Nanobody recognition of a Brix domain-containing protein

A glutamate on a loop of the target is the landmark of this site, with serine, lysine and tyrosine side chains of the starting nanobody gathered around it. The target is a Brix domain-containing protein from a Candidatus Hydrothermarchaeota archaeon, and the sequence shown may be one domain of it. All structures and binding effects described here are computed, not measured.

Target sequence: MIVTTSRKPSQRTRSFCKRFARYIGAEYITRGKLSMKEILDMNSRIIYVTEFKGNPGRITIFDKGKEVLKINIKGVSLEYDKRKGYNRNRR

Starting nanobody (VHH): QVQLQESGGGLVQPGGSLRLSCAASGSTLSENTVGWYRQAPGKQREPVAISSSGGKPYYAEPVKGRFTISRDNAQNKVYLQMNSLKPEDTAVYYCWLTDDDDDDTSWGQGTQVTVSS

Predicted complex (target, then binder):
Amino acid sequence: MIVTTSRKPSQRTRSFCKRFARYIGAEYITRGKLSMKEILDMNSRIIYVTEFKGNPGRITIFDKGKEVLKINIKGVSLEYDKRKGYNRNRR
Amino acid sequence: QVQLQESGGGLVQPGGSLRLSCAASGSTLSENTVGWYRQAPGKQREPVAISSSGGKPYYAEPVKGRFTISRDNAQNKVYLQMNSLKPEDTAVYYCWLTDDDDDDTSWGQGTQVTVSS
Repeated sequence: MIVTTSRKPSQRTRSFCKRFARYIGAEYITRGKLSMKEILDMNSRIIYVTEFKGNPGRITIFDKGKEVLKINIKGVSLEYDKRKGYNRNRR
Repeated sequence: QVQLQESGGGLVQPGGSLRLSCAASGSTLSENTVGWYRQAPGKQREPVAISSSGGKPYYAEPVKGRFTISRDNAQNKVYLQMNSLKPEDTAVYYCWLTDDDDDDTSWGQGTQVTVSS
């Protein structure tokens, strides 16, 4: 199982992906100039992390070249916090 | 500046074997991701093999079980052992190195592999 990123990820995103890969027993592969097609051809299961404003924002899981799951990392607590008028914590 | 030089290509009959070498200078292999891709005339390049910075290999489906990527970190070289070669393996083979800290990628000028009866 491979964890990789969008191209030219921030250091925060690289650090997150390296830690996440270690935690789940997967391997982090540096994206470099590899295309998504090329990465999808290298392993049956790919965990693809994309950014939002320089942070990890979305995790997309591919199995056998097909997207099977998409997870947004932003928590629902942002909307709850806005309702109270104070925005302190992010997940 | 990182420089990569491939060698070991040539003409071989179907079922034969070749071992490609890639010598790196200007950076160390032990801290970086390295790999091989190939490109036949008129076709898009395709990945062949990746070795993670931790040394774990990954292979494209057409070459699994036939090709083996390996490293010699002491000599700063990466290898591709190619067995059971087929005509569809005919291509220019390029090694590449990506710096795991800034994603900067370097590649060599390539070595021709021709598999023909």

Numbering runs sequentially along each chain and follows no antibody scheme. The glutamate is target Glu27, and the binder's CDR2 covers it along with target Ile2, Ile29 and Met42. The aspartate-rich CDR3 meets target Arg14, Thr30 and Lys33, while binder Arg45, in the framework, forms a salt bridge with target Glu38. Each design is made from the best one so far, called the parent sequence, and is compared with it.

Should G54S be adopted, the target is predicted to be held more tightly. Binder Gly54, in CDR2, has no side chain and only grazes target Glu27. Serine forms a hydrogen bond to that residue, and a small hydroxyl donor is a natural partner for a carboxylate. The new bond probably outweighs the packing lost between binder Asp103 and target Pro9. G54S enters the parent sequence.

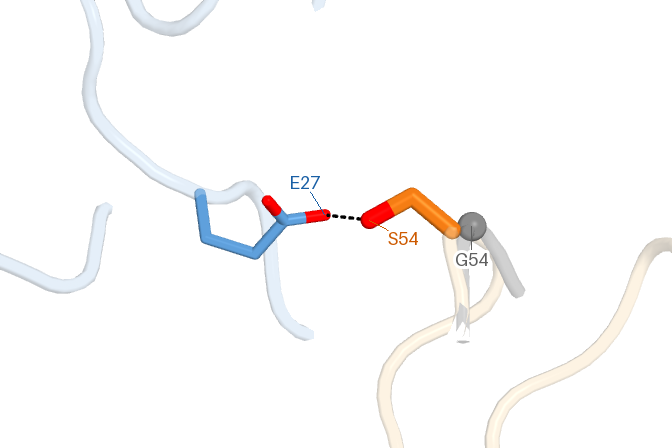
G54S beside target Glu27, with the old side chain in gray, the new one in orange and the target in blue. Dashes in these pictures mark polar contacts in a single prediction; a bond that most other predictions lack is treated as absent in the text.

As a result of D100T, computed affinity decreases. Binder Asp100, in CDR3, hydrogen-bonds to target Thr30, whereas threonine merely brushes target Arg14, Lys18 and Thr30. A backbone hydrogen bond between binder Asp101 and target Gln11 also disappears, and new packing of binder Tyr37 against target Leu34 does not compensate. A carboxylate seems to suit these basic surroundings better than a neutral, branched side chain, and Asp100 stays.

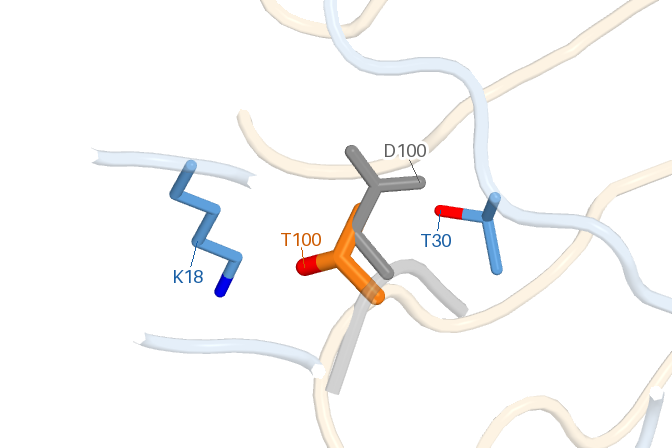
D100T with target Lys18 and Thr30.

The Y58W change seems to hurt predicted binding badly. Binder Tyr58, in CDR2, lies against target Ile2, Glu27, Ile29, Met42 and Asn43, where a flat ring can cover much nonpolar surface. With tryptophan, the nanobody cannot be placed reliably on the target. The larger double ring may not fit among these neighbours, and the change is dropped.

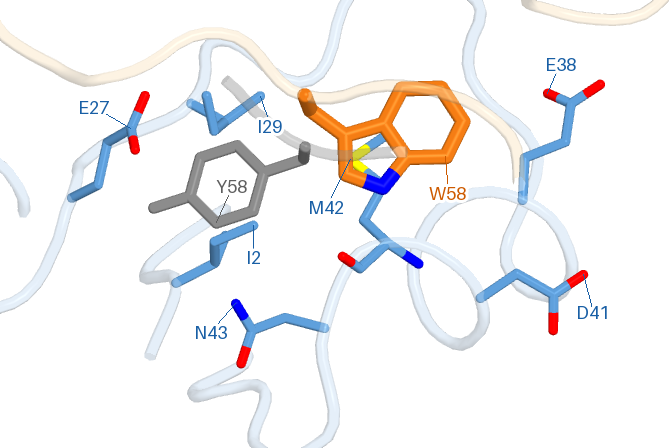
Y58W among target Ile2, Glu27, Ile29, Met42 and Asn43.

Y59M is expected to leave the complex with the target about as stable as before. Binder Tyr59, next along CDR2, makes only glancing contact with target Asp41 and Met42, and methionine just reaches the latter. Neither side chain appears to contribute much to the interface. The parent sequence keeps its tyrosine.

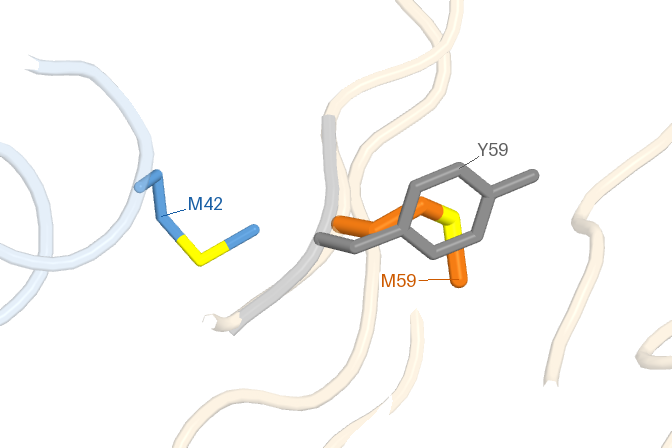
Y59M near target Met42.

For T105S, the prediction is greatly impaired binding. Binder Thr105, in CDR3, rests against target Lys33, and the serine design has no dependable bound arrangement. Serine keeps the hydroxyl but lacks the methyl group, which may be needed to meet the hydrocarbon stem of the lysine or to steady the loop. Thr105 is retained.

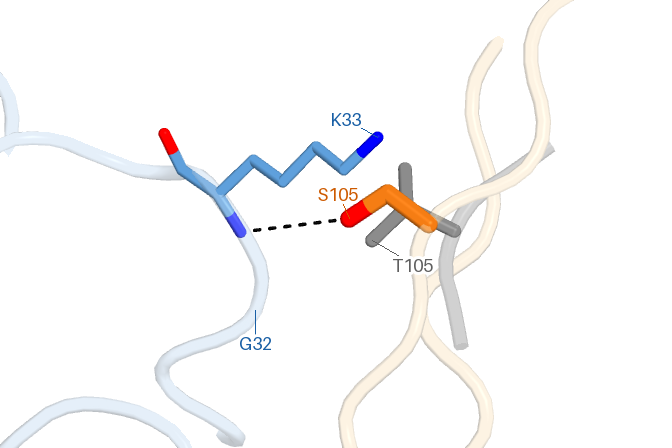
T105S beside target Gly32 and Lys33.

Should D99G be adopted, the target is expected to be held more weakly. Binder position 99, in CDR3, hardly meets target Thr30 as either residue, but contacts shift elsewhere. Binder Asp101 loses its backbone hydrogen bonds to target Gln11 and Arg14, and binder Ser52 no longer packs against target Glu27. In exchange, binder Tyr37 and Ile50 reach target Leu34, and binder Asp100 gains a salt bridge with target Lys18. The flexibility of glycine may let the loop settle less favorably overall. The change is set aside.

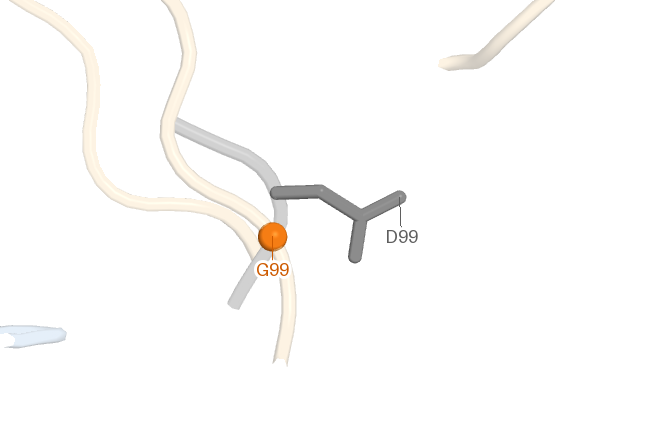
D99G, with no target residue close enough to be drawn.

As a result of S52K, modelled affinity falls steeply. Binder Ser52, in CDR2, both packs against target Glu27 and hydrogen-bonds to it. Lysine might look like a good partner for a glutamate, yet no credible complex emerges. The likely difficulty is space, since a long side chain has little room where a serine already reaches its partner. Ser52 remains.

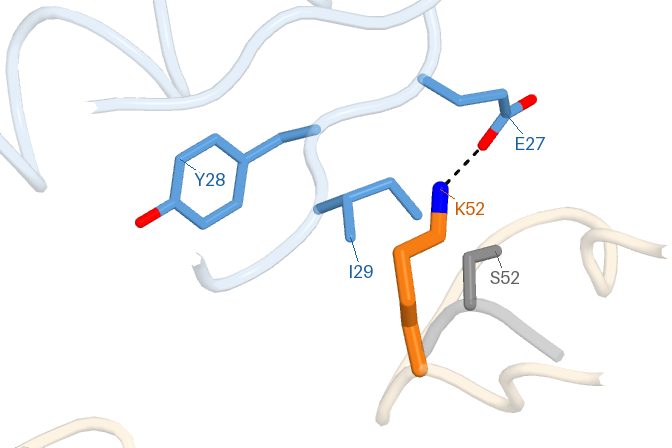
S52K with target Glu27, Tyr28 and Ile29.

Together, Y58K and D101E seem to do great harm to predicted binding. The first replaces the binder's ring on target Ile2, Ile29 and Met42 with a flexible, charged chain. The second lengthens a CDR3 residue that makes backbone hydrogen bonds to target Gln11 and Arg14. The resulting placement is too uncertain to interpret. Loss of aromatic packing is a plausible cause, but the changes cannot be judged separately, and neither is kept.

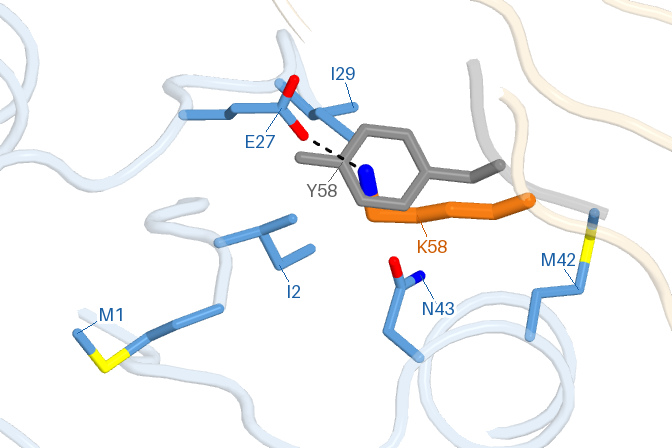
Y58K among target Ile2, Glu27, Ile29, Met42 and Asn43.

The pair S52H and Y59F is expected to weaken the complex severely. Histidine puts a ring where the binder's small serine bonds to target Glu27, while phenylalanine removes a hydroxyl at the fringe near target Asp41 and Met42. No well-defined binding geometry results. Because binder position 59 tolerates methionine and position 52 does not tolerate lysine, crowding at 52 is the likelier explanation, although this design does not isolate it. Both changes are discarded.

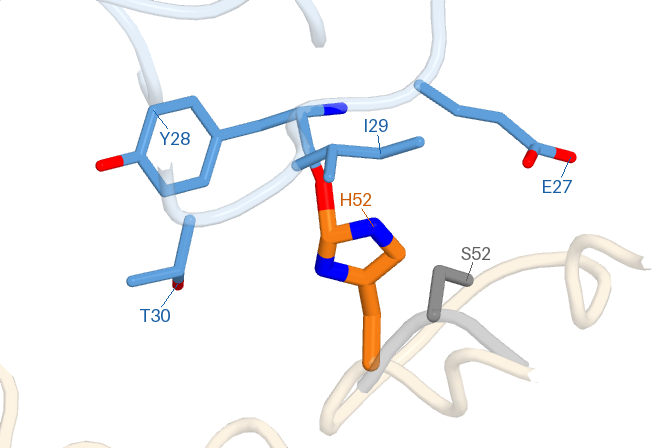
S52H beside target Glu27, Tyr28, Ile29 and Thr30.

For T33N with S54Y, the computation gives much poorer binding. In the parent sequence, binder Thr33 of CDR1 skims target Ile29 and Thr30, and binder Ser54 hydrogen-bonds to target Glu27. The new side chains cannot be located with confidence. Tyrosine carries its hydroxyl much farther from the backbone than serine and may be unable to keep that bond, but the asparagine could also be responsible. Neither goes forward.

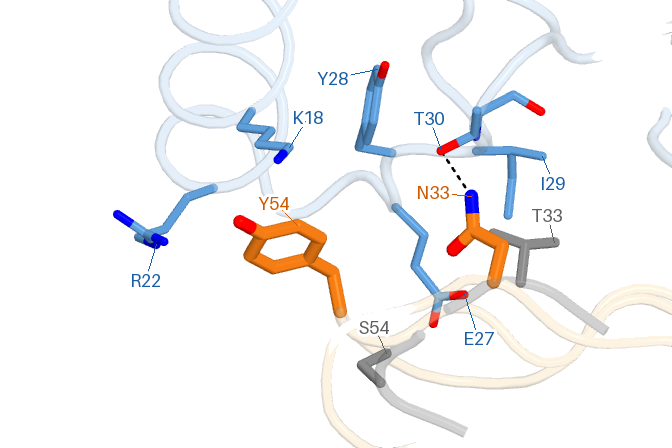
T33N and S54Y with target Lys18, Arg22 and the stretch from Glu27 to Thr30.

Should D100N and D103R be adopted, the target is predicted to be held far more weakly. Binder Asp100 bonds to target Thr30, and binder Asp103 forms a salt bridge with target Arg14 while lying against target Thr30 and Gly32. The changes neutralize one CDR3 charge and reverse the other, leaving no trustworthy bound structure. Repulsion from this basic part of the target is a reasonable inference, and both aspartates stay.

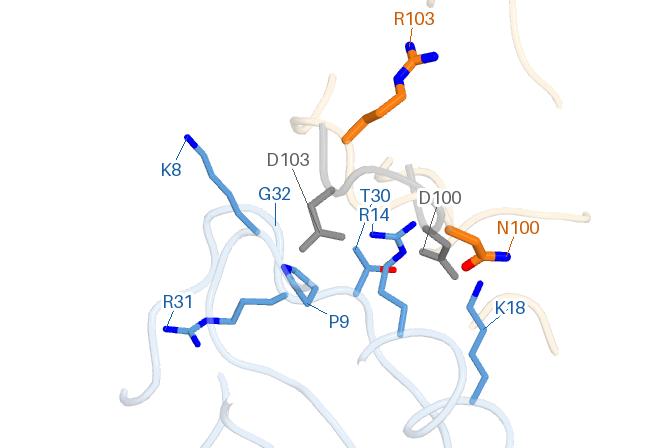
D100N and D103R with target residues including Lys8, Arg14, Lys18, Thr30 and Arg31.

As a result of D100A and D102T, predicted affinity decreases. Binder Ala100 makes a backbone hydrogen bond to target Lys18 but lacks the aspartate's bond to target Thr30. Binder position 102 scarcely contacts target Arg14 before or after. Packing is gained at target Leu34 and Pro9, while binder Asp101 loses its bond to target Gln11 and binder Asp103 its packing against target Thr30. The resemblance to D100T suggests, without proving, that the missing carboxylate at 100 is the cost. The parent sequence stands.

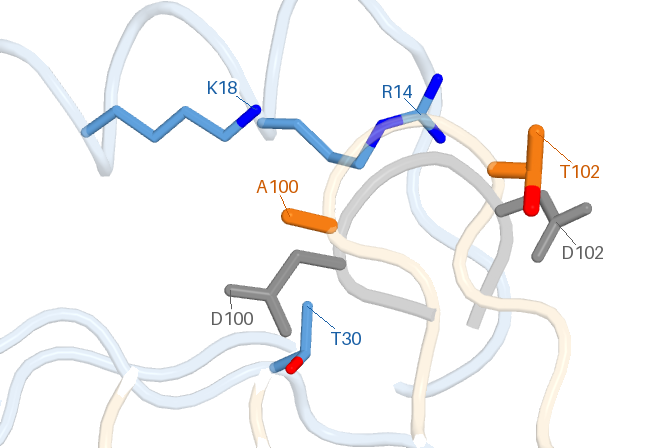
D100A and D102T with target Arg14, Lys18 and Thr30.

The D100V change seems to hurt computed binding. The nonpolar side chain of valine can neither replace the hydrogen bond from binder Asp100 to target Thr30 nor complement the nearby positive charges. Its own contacts are uncertain, as the complex is poorly defined, but the result agrees with the other replacements here. Valine is not adopted.

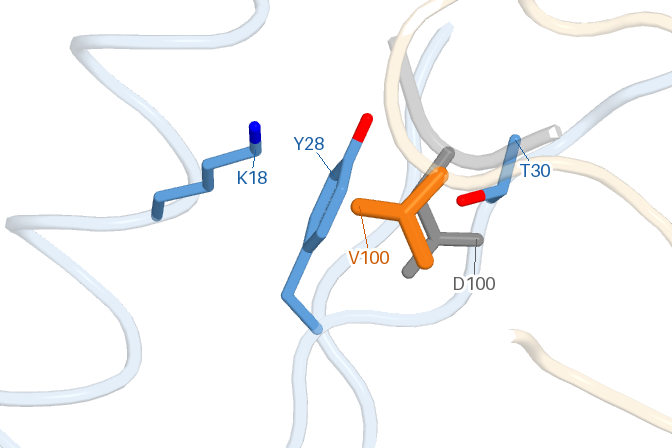
D100V near target Lys18, Tyr28 and Thr30.

D99L is expected to leave the strength of the complex essentially unchanged. Like binder Asp99, leucine has only marginal contact with target Thr30. The charge at this position therefore looks dispensable, and the penalty for glycine more probably reflects backbone freedom. With no clear gain, Asp99 is left in place.

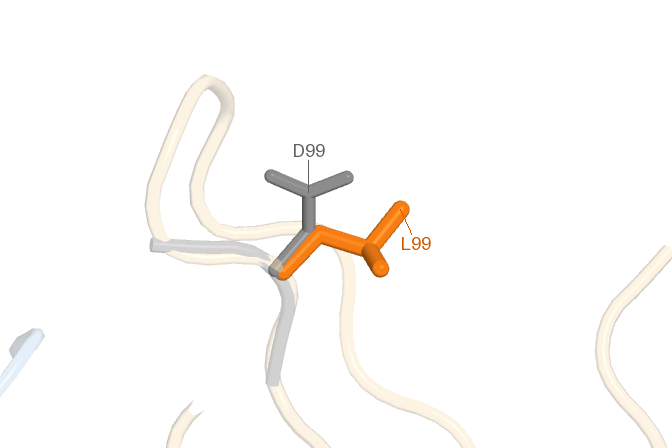
D99L, with no target residue within drawing distance.

For S54T with D100T, the prediction is impaired binding. Binder Thr54 preserves the hydrogen bond to target Glu27. Binder Thr100 trades the bond to target Thr30 for a backbone hydrogen bond to target Arg14. Binder Asp103 loses its salt bridge with that arginine and binder Asp101 its bond to target Gln11, although binder Ile50 gains packing against target Leu34. Since D100T is unfavorable alone, it may account for the decline. Neither change is retained.

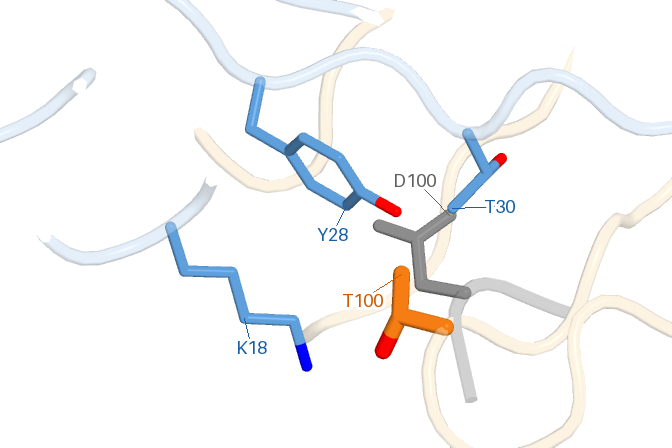
D100T beside target Lys18, Tyr28 and Thr30.

Should T98W and D103E be adopted, the expected hold on the target is much weaker. Binder Thr98 and Asp103, both in CDR3, sit against target Thr30, and the aspartate also pairs with target Arg14. Tryptophan adds considerable bulk, and glutamate moves the same charge one carbon farther out. No convincing placement is found, and either enlargement could spoil a close fit. Both are left behind.

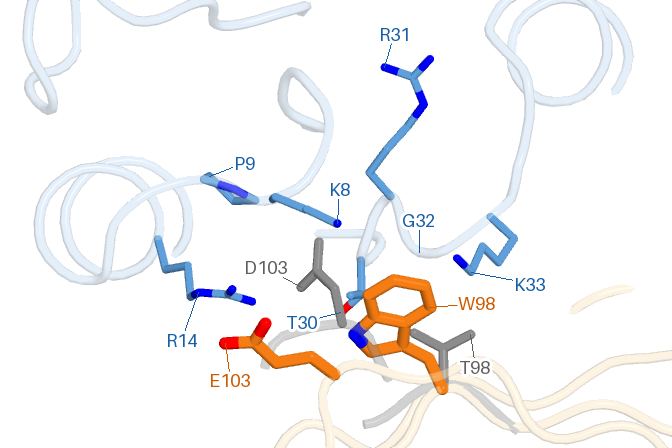
T98W and D103E laid onto the pose of the parent sequence, near target Pro9, Arg14, Thr30, Gly32 and Lys33.

As a result of T33D, computed affinity increases. Where binder Thr33 of CDR1 only brushes the surface, aspartate packs against target Ile29 and hydrogen-bonds to the backbone of target Thr30. CDR3 gains as well: binder Asp100 forms salt bridges with target Arg14 and Lys18, and binder Asp103 bonds to the backbone of target Gly32. Packing is lost between binder Ser52 and target Glu27 and between binder Tyr58 and target Ile29, as is the bond from binder Asp101 to target Gln11. A carboxylate is a good acceptor for a backbone amide, and this anchor may help seat CDR3 against the basic residues. T33D joins G54S in the parent sequence.

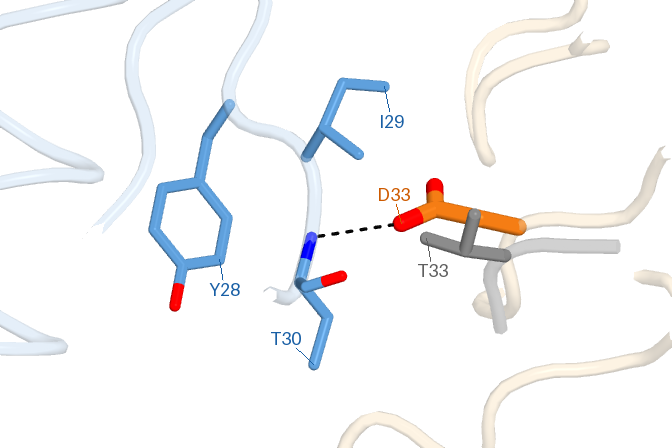
T33D with target Tyr28, Ile29 and Thr30.

Together, Y58F and D102T seem to help predicted binding. Binder Phe58 lies against target Ile2, Glu27 and Asn43 just as the tyrosine does, so the hydroxyl appears unnecessary. Binder position 102 has no persistent target contact as either residue, and binder Ser52 regains its packing against target Glu27. A slightly smaller ring might let CDR2 settle better, but the contacts explain little of the gain, and neither change can take the credit alone. Both are carried forward.

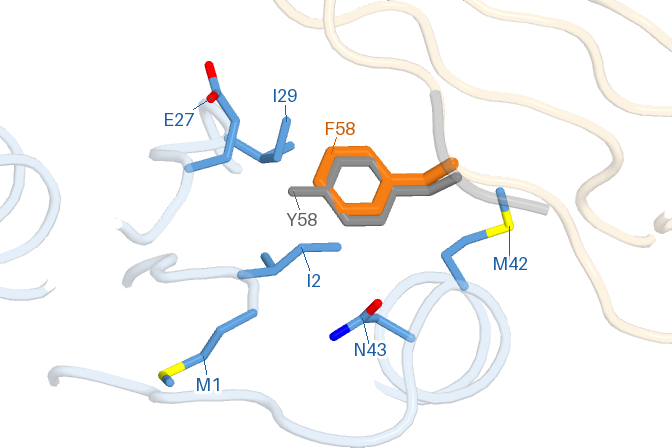
Y58F among target Ile2, Glu27, Ile29, Met42 and Asn43.

The best design overall carries T33D, G54S, Y58F and D102T. It is predicted to bind far better than the starting nanobody, and its interface is modelled with confidence.

Final sequence: QVQLQESGGGLVQPGGSLRLSCAASGSTLSENDVGWYRQAPGKQREPVAISSSSGKPFYAEPVKGRFTISRDNAQNKVYLQMNSLKPEDTAVYYCWLTDDDTDDTSWGQGTQVTVSS

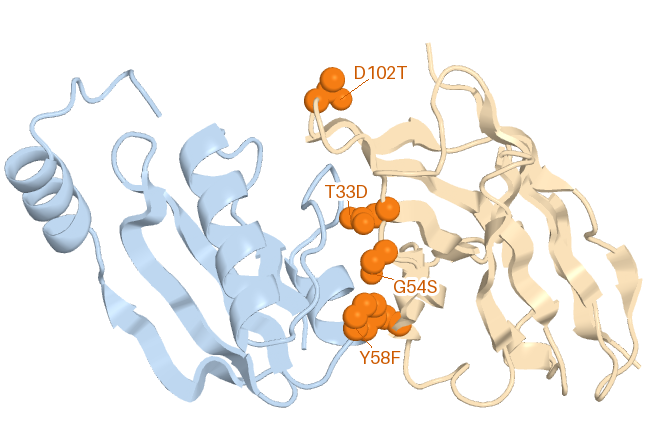
The whole final complex, with the target in pale blue, the binder in pale orange and the side chains that differ from the start as orange spheres.

The predictions favor a binder that meets target Glu27 with small hydroxyl side chains at positions 52 and 54, and covers the surface by target Ile2 and Asn43 with a single aromatic ring at 58. They favor aspartate at binder position 33 for the backbone of target Thr30, at 100 for target Thr30 and Lys18, and at 103 for target Arg14. Threonine is preferred at binder position 105, against target Lys33, and is retained at 98, against target Thr30. The final model also uses positions that are never varied: binder Arg45 and Asp104 pair with target Glu38 and Lys33 respectively, while binder Pro47, Ile50, Trp96 and Trp107 supply packing.

The changes to avoid, on the same predictions, are long or bulky side chains at binder position 52, tryptophan at 58, glycine at 99, neutral residues at 100 and serine at 105. Large rings at 54 or 98, lysine at 58 and replacements of Asp103 are also suspect, though they appear only in combinations. Binder positions 59 and 102 have little contact with the target and seem to allow more freedom.